# Reading a nanobody interface on HypC, one substitution at a time

The target is HypC, a hydrogenase maturation protein from the Asgard group. The binder is a nanobody. Every structure and every binding outcome below is computed from predicted complexes; none is measured.

Target sequence: MCLAIPGLVCEIISEKRVMVDITGVRREADTSLLEEPLDVGDYVLVHTGFIIQKLDPEQAKEDLKLWDEILSS

Starting design: QVQLVESGGGLVQPGGSLRLSCAASGSISHFVLMGWYRQAPGEQRESVASMDDGGTTYYADSVKGRFTISRDNAKNTVALQMNSLKPEDTAVYYCHAAEIDDDHGSKYWGQGTQVTVSS

The two are predicted to dock like this:
């Protein structure tokens, strides 16, 4: 099952690649689908190794809490 | 190549409502994301609302509780219901979609539809 998952940008590798912290695991992600520039600390939506959207921080934090609760139950 | 065509923009008074629609020229079931961006003059394009292929919705903080995104896969459309409109919502609204196929991503944009909120 392919799901879109929120993550936190923790490193800018190049104009096409960033490092994203996804539920405690760091993974590289491709930025070519995104129109907006990214900075460290931005929240993003990741699907299949691509960033597909920049997220509102409050929505992203709420979504991550749901993921944490699901994984902890 | 998928084409996206927006409709439903216009002039409305503060507190009013509009419903935007985006029709795709083909199936939308393959998109990993569909949604709406907006751009006011002199400003950067910003995400307004989107829906991923799992049905989860994402909203800009400034529109939460006022805007609702929905999709109809049978009609290949995505809609944005905009309630309690404010002058700050004045912008060109763009339909946006993304798909991922064999390690290749593609993004699509509509031509935009003007929304003006003014008395």
């Amino acid at each position: 099952m392919c799901l879109a998952i929120p993550g936190l940008v923790c490193e800018i590798i190049s104009e096409k690649r960033v490092m994203v912290d996804i539920t405690g695991v760091r993974r590289e992600a491709d930025t070519s689908l995104l129109e907006e520039p990214l900075d460290v600390g931005d929240y993003v939506l990741v699907h299949t190794g691509f960033i597909i959207q920049k997220l509102d921080p409050e929505q992203a934090k709420e979504d991550l809490k749901l993921w944490d609760e699901i994984l902890s139950s | 190549q998928v084409q996206l065509v927006e409709s439903g923009g216009g002039l409305v008074q503060p507190g009013g409502s509009l419903r935007l629609s985006c029709a795709a020229s083909g199936s939308i079931s393959h998109f990993v994301l569909m949604g709406w961006y907006r751009q006011a003059p002199g400003e950067q394009r910003e995400s307004v609302a989107s829906m991923d292929d799992g049905g989860t919705t994402y909203y800009a903080d400034s529109v939460k509780g006022r805007f609702t995104i929905s999709r109809d896969n049978a009609k290949n459309t995505v809609a944005l219901q905009m309630n309690s409109l404010k002058p700050e919502d004045t912008a060109v609204y763009y339909c946006h979609a993304a798909e991922i196929d064999d390690d290749h991503g593609s993004k699509y944009w509509g031509q935009g539809t003007q929304v003006t909120v003014s008395s």

Residues are numbered sequentially along each chain. In the starting model, the binder's Val32 and Leu33 (CDR1) cover the target's Ile52, and Val32 also meets the target's His47. Tyr58 (CDR2) lies against the target's Leu45, Leu55 and Gln59. Ile100 (CDR3) fills a patch formed by the target's Leu33, His47, Thr48 and Phe50. Polar links surround this greasy centre: binder Tyr37 to target Glu36, Ser50 to Gln53, Asp53 to His47, Lys64 to Asp56 and Lys107 to Glu35.

Each mutant below is built on the incumbent, the best design so far, and compared with it. Try to predict each answer before reading on.

## L33F/S50Q

In the computational model, does L33F/S50Q tighten or loosen the complex with HypC?

Result: It is predicted to loosen the complex greatly, so the incumbent stays. In the incumbent, the binder's Leu33 rests on the target's Ile52, and Ser50 hydrogen-bonds to the target's Gln53. The mutant's pose is too uncertain for its new contacts to be read. Both substitutions add size, so crowding is a plausible inference, but the pair cannot be separated.

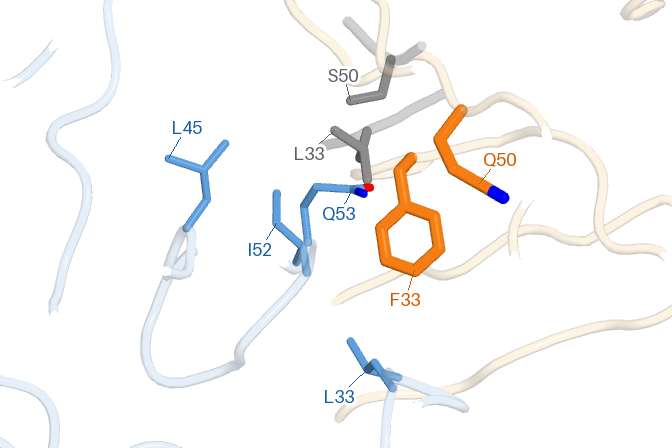
Close-up of L33F/S50Q with target residues Leu33, Leu45, Ile52 and Gln53; the old side chain is gray, the new one orange and the target blue. These views use one predicted model apiece and draw its polar contacts as dashes; only those that persist from model to model count as bonds in the text.

## V32L/L33V/S50A

How does the V32L/L33V/S50A mutant compare with the incumbent in its affinity for the target?

Result: It is predicted to fall plainly short, and the incumbent stays. The greasy contacts survive: binder Leu32 still meets the target's His47 and Ile52, and Val33 still meets Ile52. What goes is polar. Ala50 only grazes the target's Gln53, and binder Tyr37 and Asp53 lose their hydrogen bonds to Glu36 and His47, while Ser47 gains a backbone one to Glu36. The lost Tyr37 link may matter, though the model does not show which substitution costs it.

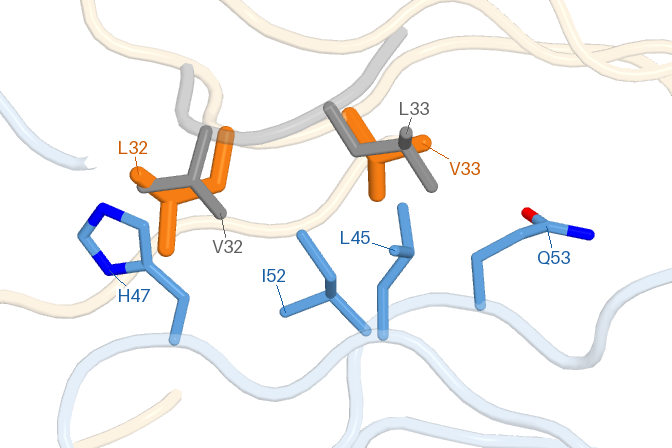
Close-up of V32L and L33V with target residues Leu45, His47, Ile52 and Gln53.

## D53N/Y58L

Imagine a version of the incumbent that differs only by D53N/Y58L. How does its affinity for the target compare?

Result: Affinity is predicted to be plainly lower, and the incumbent stays. Before the change, the binder's Asp53 hydrogen-bonds to the target's His47, and Tyr58 covers Leu45, Leu55 and Gln59. Afterwards the model gives no reliable placement for either residue. Leucine is greasy but lacks tyrosine's broad ring, so it may cover this surface less well; the share due to D53N is unknown.

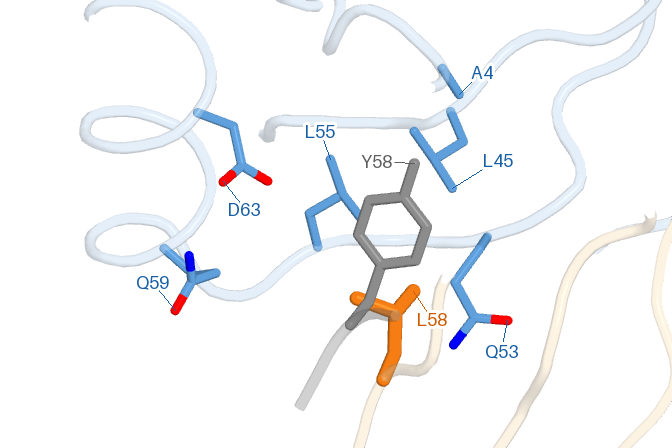
Close-up of Y58L with target residues Ala4, Leu45, Gln53, Leu55, Gln59 and Asp63.

## L33H/D53G/Y59N

Characterise the effect of L33H/D53G/Y59N on binding to the target.

Result: Unfavourable; binding is predicted to be plainly weaker, and the incumbent stays. The binder's His33 gains hydrogen bonds to the target's Ile52 backbone and to Gln53. Gly53 and Asn59 have no lasting contact, and Tyr37 loses both its packing and its hydrogen bond at the target's Glu36. New packing by binder Tyr58 on Gln53 and His96 on Glu35 does not make up the difference. One inference is that a polar ring suits the greasy Ile52 less well than leucine does.

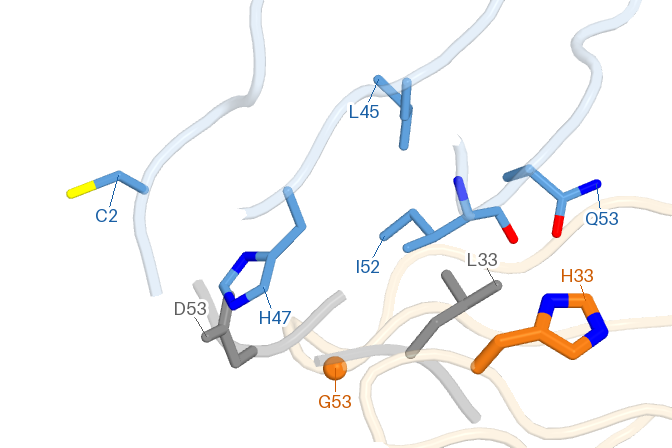
Close-up of L33H and D53G with target residues Cys2, Leu45, His47, Ile52 and Gln53.

## L33G/D52E/I100F

Relative to the incumbent, is the L33G/D52E/I100F mutant a tighter or a looser binder of the target?

Result: Looser, by a large predicted margin; the incumbent stays. The substitutions touch three contacts: binder Leu33 on the target's Ile52, Asp52 on Ala4, and Ile100 on the patch of Leu33, His47, Thr48 and Phe50. None of the replacements can be placed with confidence. Glycine has no side chain with which to cover Ile52, which probably contributes, but the three effects remain tangled.

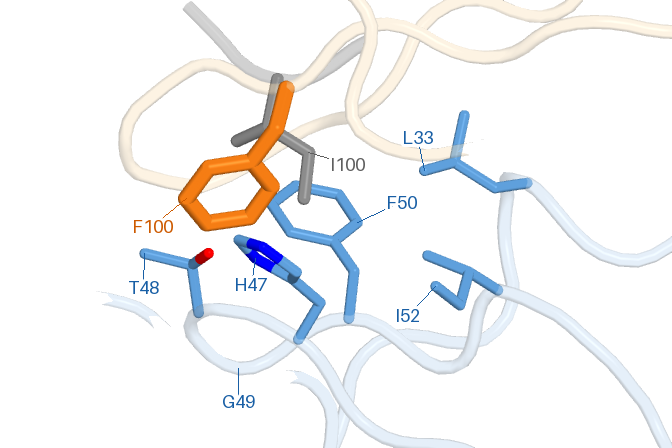
Close-up of I100F, laid onto the earlier design's pose, with target residues Leu33, His47, Thr48, Gly49, Phe50 and Ile52.

## V32S/Y58W/A98G

In the computational model, does V32S/Y58W/A98G tighten or loosen the complex?

Result: It is predicted to loosen the complex greatly, and the incumbent stays. The binder's Val32 normally packs against the target's His47 and Ile52, Tyr58 against Leu45, Leu55 and Gln59, while Ala98 just reaches Leu33. The mutant's contacts cannot be trusted. Serine is smaller and more polar than valine, so weaker greasy cover is a fair inference, without clearing the other two substitutions.

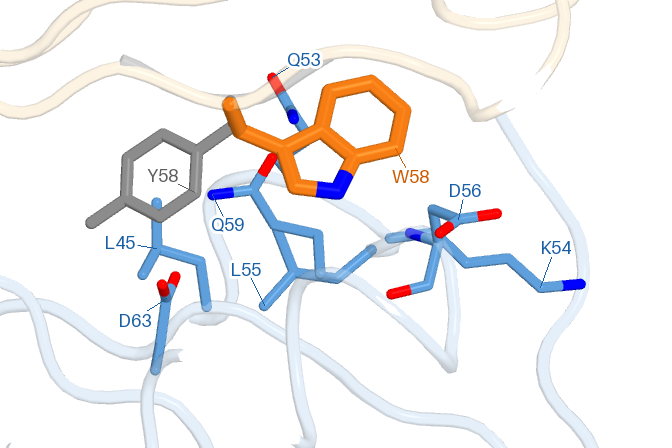
Close-up of Y58W, laid onto the earlier design's pose, with target residues Leu45, Gln53, Lys54, Leu55, Asp56, Gln59 and Asp63.

## D52N/S106G

How does the D52N/S106G mutant compare with the incumbent in its affinity for the target?

Result: It is predicted to match closely, so the incumbent stays. The binder's residue 52 trades packing on the target's Ala4 for a hydrogen bond to Gln53, and Gly106, like Ser106, only grazes Leu33. Elsewhere, binder Thr56 gains a backbone hydrogen bond to Gln53, and Tyr58 reaches Gln53 and Lys54. Against that, Leu33 loses Ile52, Tyr37 loses its packing on Glu36, and Asp53 loses its hydrogen bond to His47. Gains and losses may simply offset each other.

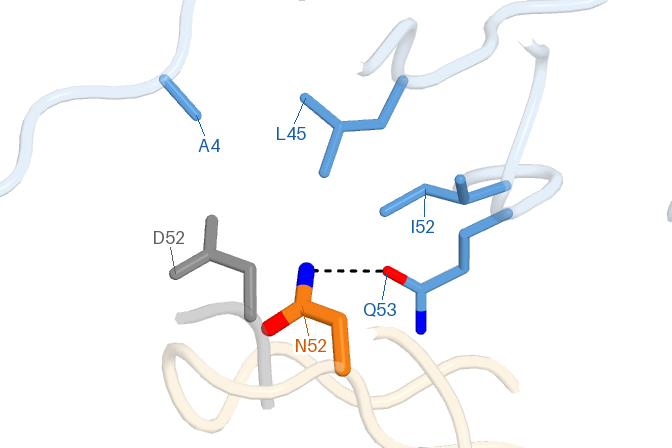
Close-up of D52N with target residues Ala4, Leu45, Ile52 and Gln53.

## Y58H/K107L

Imagine a version of the incumbent that differs only by Y58H/K107L. How does its affinity for the target compare?

Result: Affinity is predicted to be much lower, and the incumbent stays. The binder's Tyr58 gives up its place over the target's Leu45, Leu55 and Gln59, and Lys107 its packing on Leu33 and salt bridge with Glu35. No dependable pose shows what replaces them. Leucine carries no charge to pair with Glu35, a likely cost, though Y58H may matter as much.

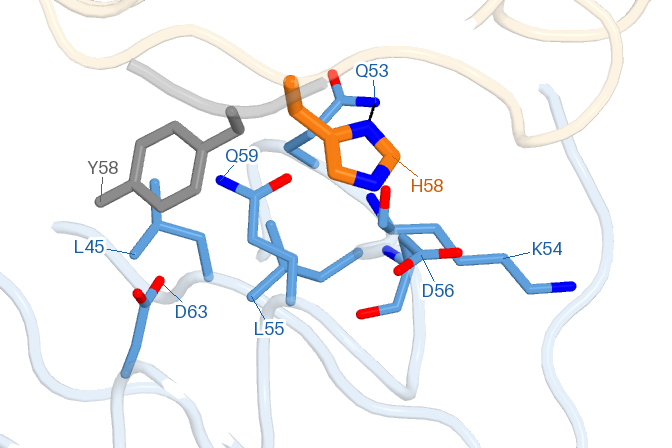
Close-up of Y58H with target residues Leu45, Gln53, Lys54, Leu55, Asp56, Gln59 and Asp63.

## A98I/S106H

Characterise the effect of A98I/S106H on binding to the target.

Result: Favourable; binding is predicted to improve plainly, and this mutant becomes the incumbent. The binder's Ala98 only skims the target's Leu33, whereas Ile98 packs on both Leu33 and Ile52. His106 makes no more of Leu33 than Ser106 does. The larger greasy side chain at 98 is the likelier source of the gain, but S106H is not tested alone.

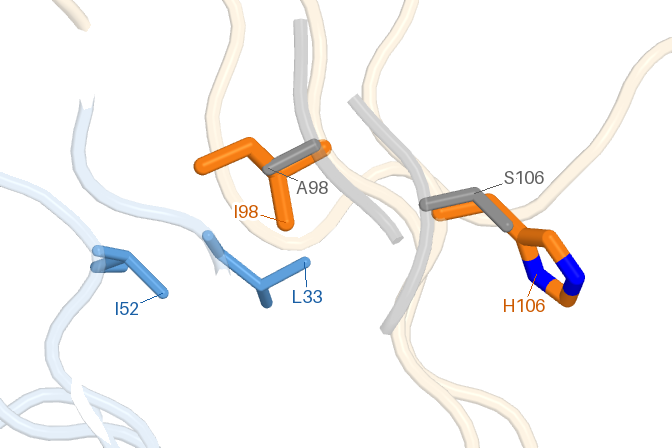
Close-up of A98I/S106H with target residues Leu33 and Ile52.

## D53S/I100H/H106M

Relative to the incumbent, is the D53S/I100H/H106M mutant a tighter or a looser binder of the target?

Result: Looser, by a large predicted margin; the incumbent stays. In this incumbent, the binder's Asp53 merely grazes the target's Cys2 and His47, and His106 grazes Leu33. Ile100 is the well-packed one, against Leu33, His47, Thr48 and Phe50. The mutant's own contacts are unclear. Putting polar histidine into that mostly greasy patch is a plausible cause, not an isolated one.

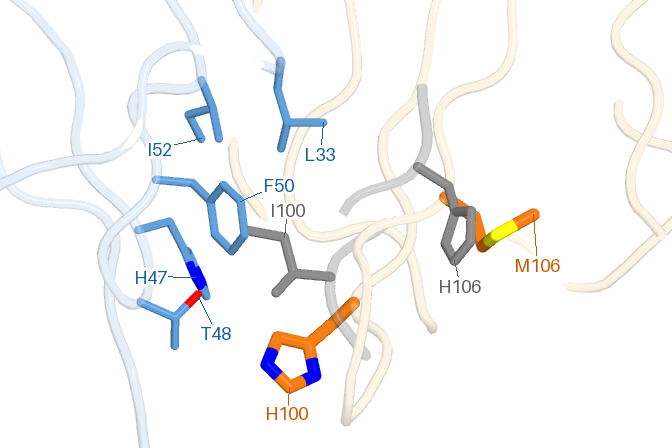
Close-up of I100H/H106M, laid onto the earlier design's pose, with target residues Leu33, His47, Thr48, Phe50 and Ile52.

## L33F/H104M

In the computational model, does L33F/H104M tighten or loosen the complex?

Result: It is predicted to loosen the complex plainly, and the incumbent stays. The binder's Phe33 keeps the target's Ile52 and adds packing on Gln53. Met104, like His104, hardly meets Phe50. The recorded loss is elsewhere: binder Tyr37 no longer hydrogen-bonds to Glu36. The bulkier ring may disturb that link, so more contact at one position need not mean a better complex.

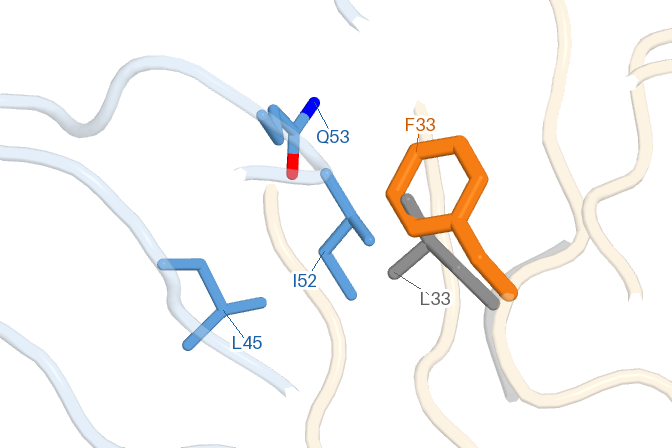
Close-up of L33F with target residues Leu45, Ile52 and Gln53.

## S50A/T56S

How does the S50A/T56S mutant compare with the incumbent in its affinity for the target?

Result: It is predicted to be plainly better and becomes the incumbent. The binder's Ser50 hydrogen-bonds to the target's Gln53, while Ala50 only grazes it. Residue 56 has no lasting target contact before or after. The contacts therefore do not explain the gain. At most, one may infer that a small side chain is tolerated at 50 and that the lost hydrogen bond is dispensable here.

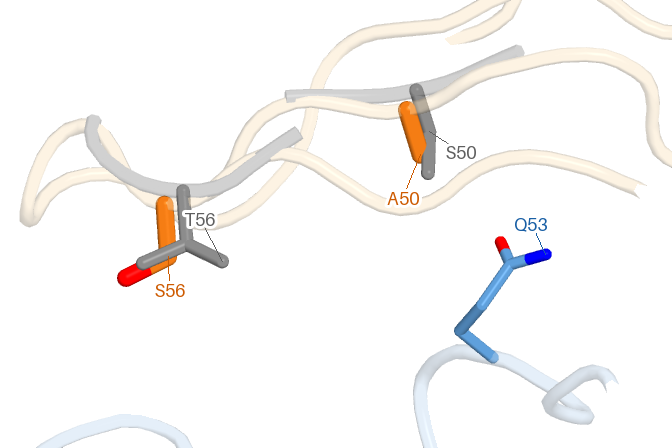
Close-up of S50A/T56S with target residue Gln53.

## L33W/Y58F

Imagine a version of the incumbent that differs only by L33W/Y58F. How does its affinity for the target compare?

Result: Affinity is predicted to be much lower, and the incumbent stays. The binder's Leu33 sits on the target's Ile52, and Tyr58 on Leu45 and Leu55; the mutant has no trustworthy pose to compare. Tryptophan is far larger than leucine, so crowding at 33 is a reasonable inference. Phenylalanine keeps the ring but loses the hydroxyl, and its share of the damage is unresolved.

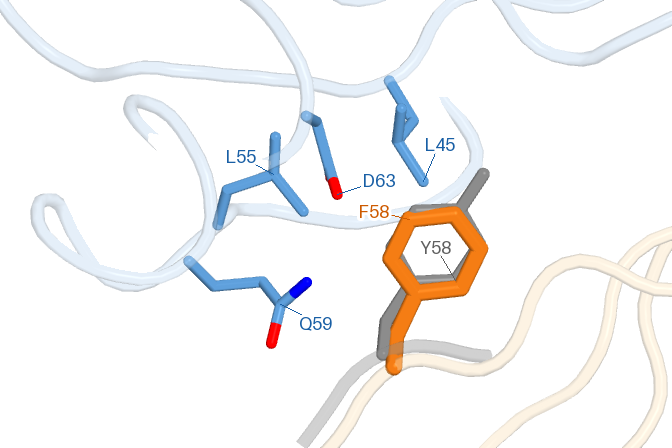
Close-up of Y58F with target residues Leu45, Leu55, Gln59 and Asp63.

## Y58N/Y59S

Characterise the effect of Y58N/Y59S on binding to the target.

Result: Unfavourable; binding is predicted to suffer greatly, and the incumbent stays. The binder's Asn58 gains hydrogen bonds to the target's Asp56 backbone and to Gln59, and keeps Leu55, but it loses Leu45. Tyr59 gives up a backbone hydrogen bond to Gln59, and Ser47 loses its hydrogen bond to Gln53. Lys107 gains one to the backbone of Ser32. Small, polar asparagine probably cannot replace tyrosine's greasy cover, even with new hydrogen bonds.

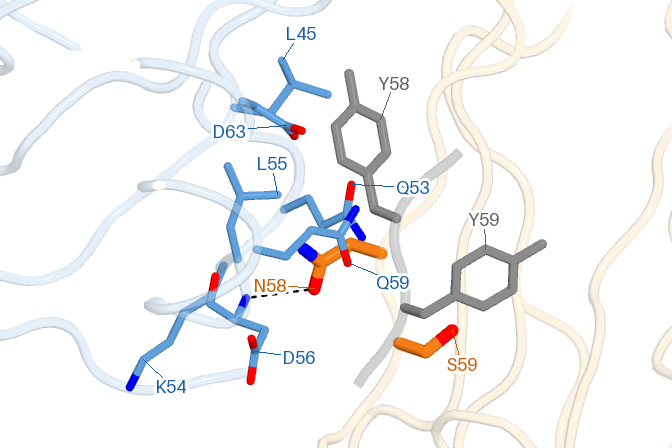
Close-up of Y58N/Y59S with target residues Leu45, Gln53, Lys54, Leu55, Asp56, Gln59 and Asp63.

## F31L/T57F/D101Y

Relative to the incumbent, is the F31L/T57F/D101Y mutant a tighter or a looser binder of the target?

Result: Tighter, by a plain predicted margin; it becomes the incumbent. Yet the binder's residues 31 and 101 have no lasting target contact before or after, and residue 57 keeps the same backbone hydrogen bond to the target's Gln59. The contacts leave this gain unexplained, and none of the three substitutions can claim it.

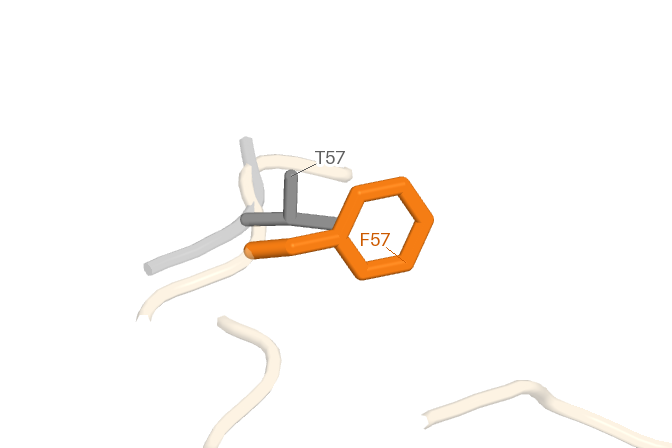
Close-up of T57F, with no target residue close enough to be drawn.

## A50P/Y58E

In the computational model, does A50P/Y58E tighten or loosen the complex?

Result: It is predicted to loosen the complex greatly, and the incumbent stays. The binder's Pro50 packs on the target's Gln53, and Glu58 meets Leu55 and Asp56 and hydrogen-bonds to the Asp56 backbone. In exchange, residue 58 loses Leu45, Leu33 loses Ile52, Tyr37 loses its packing on Glu36, and Ser47 loses its hydrogen bond to Gln53. Placing an acid beside the acidic Asp56 is a likely handicap, though A50P may share the blame.

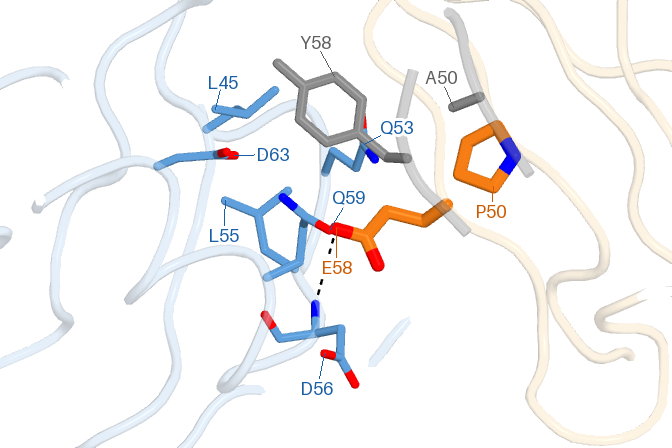
Close-up of Y58E/A50P with target residues Leu45, Gln53, Leu55, Asp56, Gln59 and Asp63.

## The final design

The best design overall is the F31L/T57F/D101Y mutant, which also carries A98I/S106H and S50A/T56S. It is predicted to bind far better than the starting design, with a confident modelled interface.

Final design: QVQLVESGGGLVQPGGSLRLSCAASGSISHLVLMGWYRQAPGEQRESVAAMDDGGSFYYADSVKGRFTISRDNAKNTVALQMNSLKPEDTAVYYCHAIEIYDDHGHKYWGQGTQVTVSS

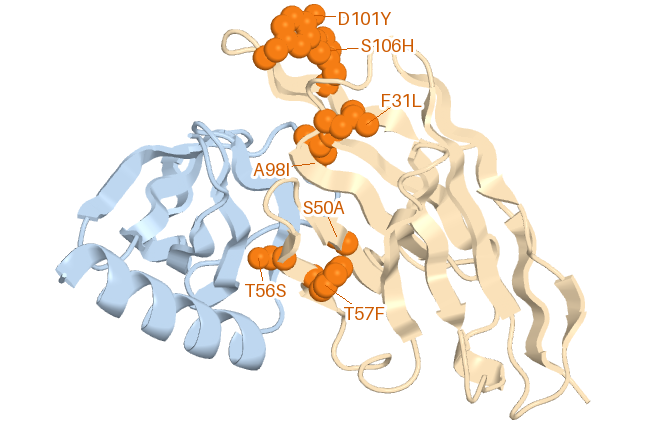
The whole final complex, target pale blue and binder pale orange, with side chains that differ from the start as orange spheres.

## What this target wants from a binder

The predictions favor a greasy centre with a charged rim. The target offers Leu33, Leu45, His47, Phe50, Ile52 and Leu55 to the binder's Val32, Leu33, Tyr58, Ile98 and Ile100.

At binder position 58, keep tyrosine. Leucine, tryptophan, histidine, phenylalanine, asparagine and glutamate all appear in weaker mutants, always with partner substitutions. At 33, keep leucine: larger, smaller and polar replacements all accompany losses. Valine at 32 and isoleucine at 100 also look worth keeping, on thinner evidence. At 98, favor a sizeable greasy side chain; isoleucine arrives with a gain, glycine with a loss.

On the rim, a positive charge at 107 suits the target's Glu35, and Lys64 pairs with Asp56, though position 64 is never varied. Avoid adding acid near Asp56, where the binder's Asp61 already sits close. Tyr37's link to Glu36 seems worth protecting, since the mutants that lose that hydrogen bond are all predicted to be weaker.

Position 50 does not need its hydrogen bond: alanine appears in one weaker and one better mutant, while glutamine and proline appear only in much weaker ones. Position 52 tolerates asparagine in a neutral pair. Replacements of Asp53 all come with losses, but never alone. Finally, new hydrogen bonds do not rescue a mutant that gives up greasy cover, and some predicted gains have no visible contact behind them, so test such substitutions singly before trusting them.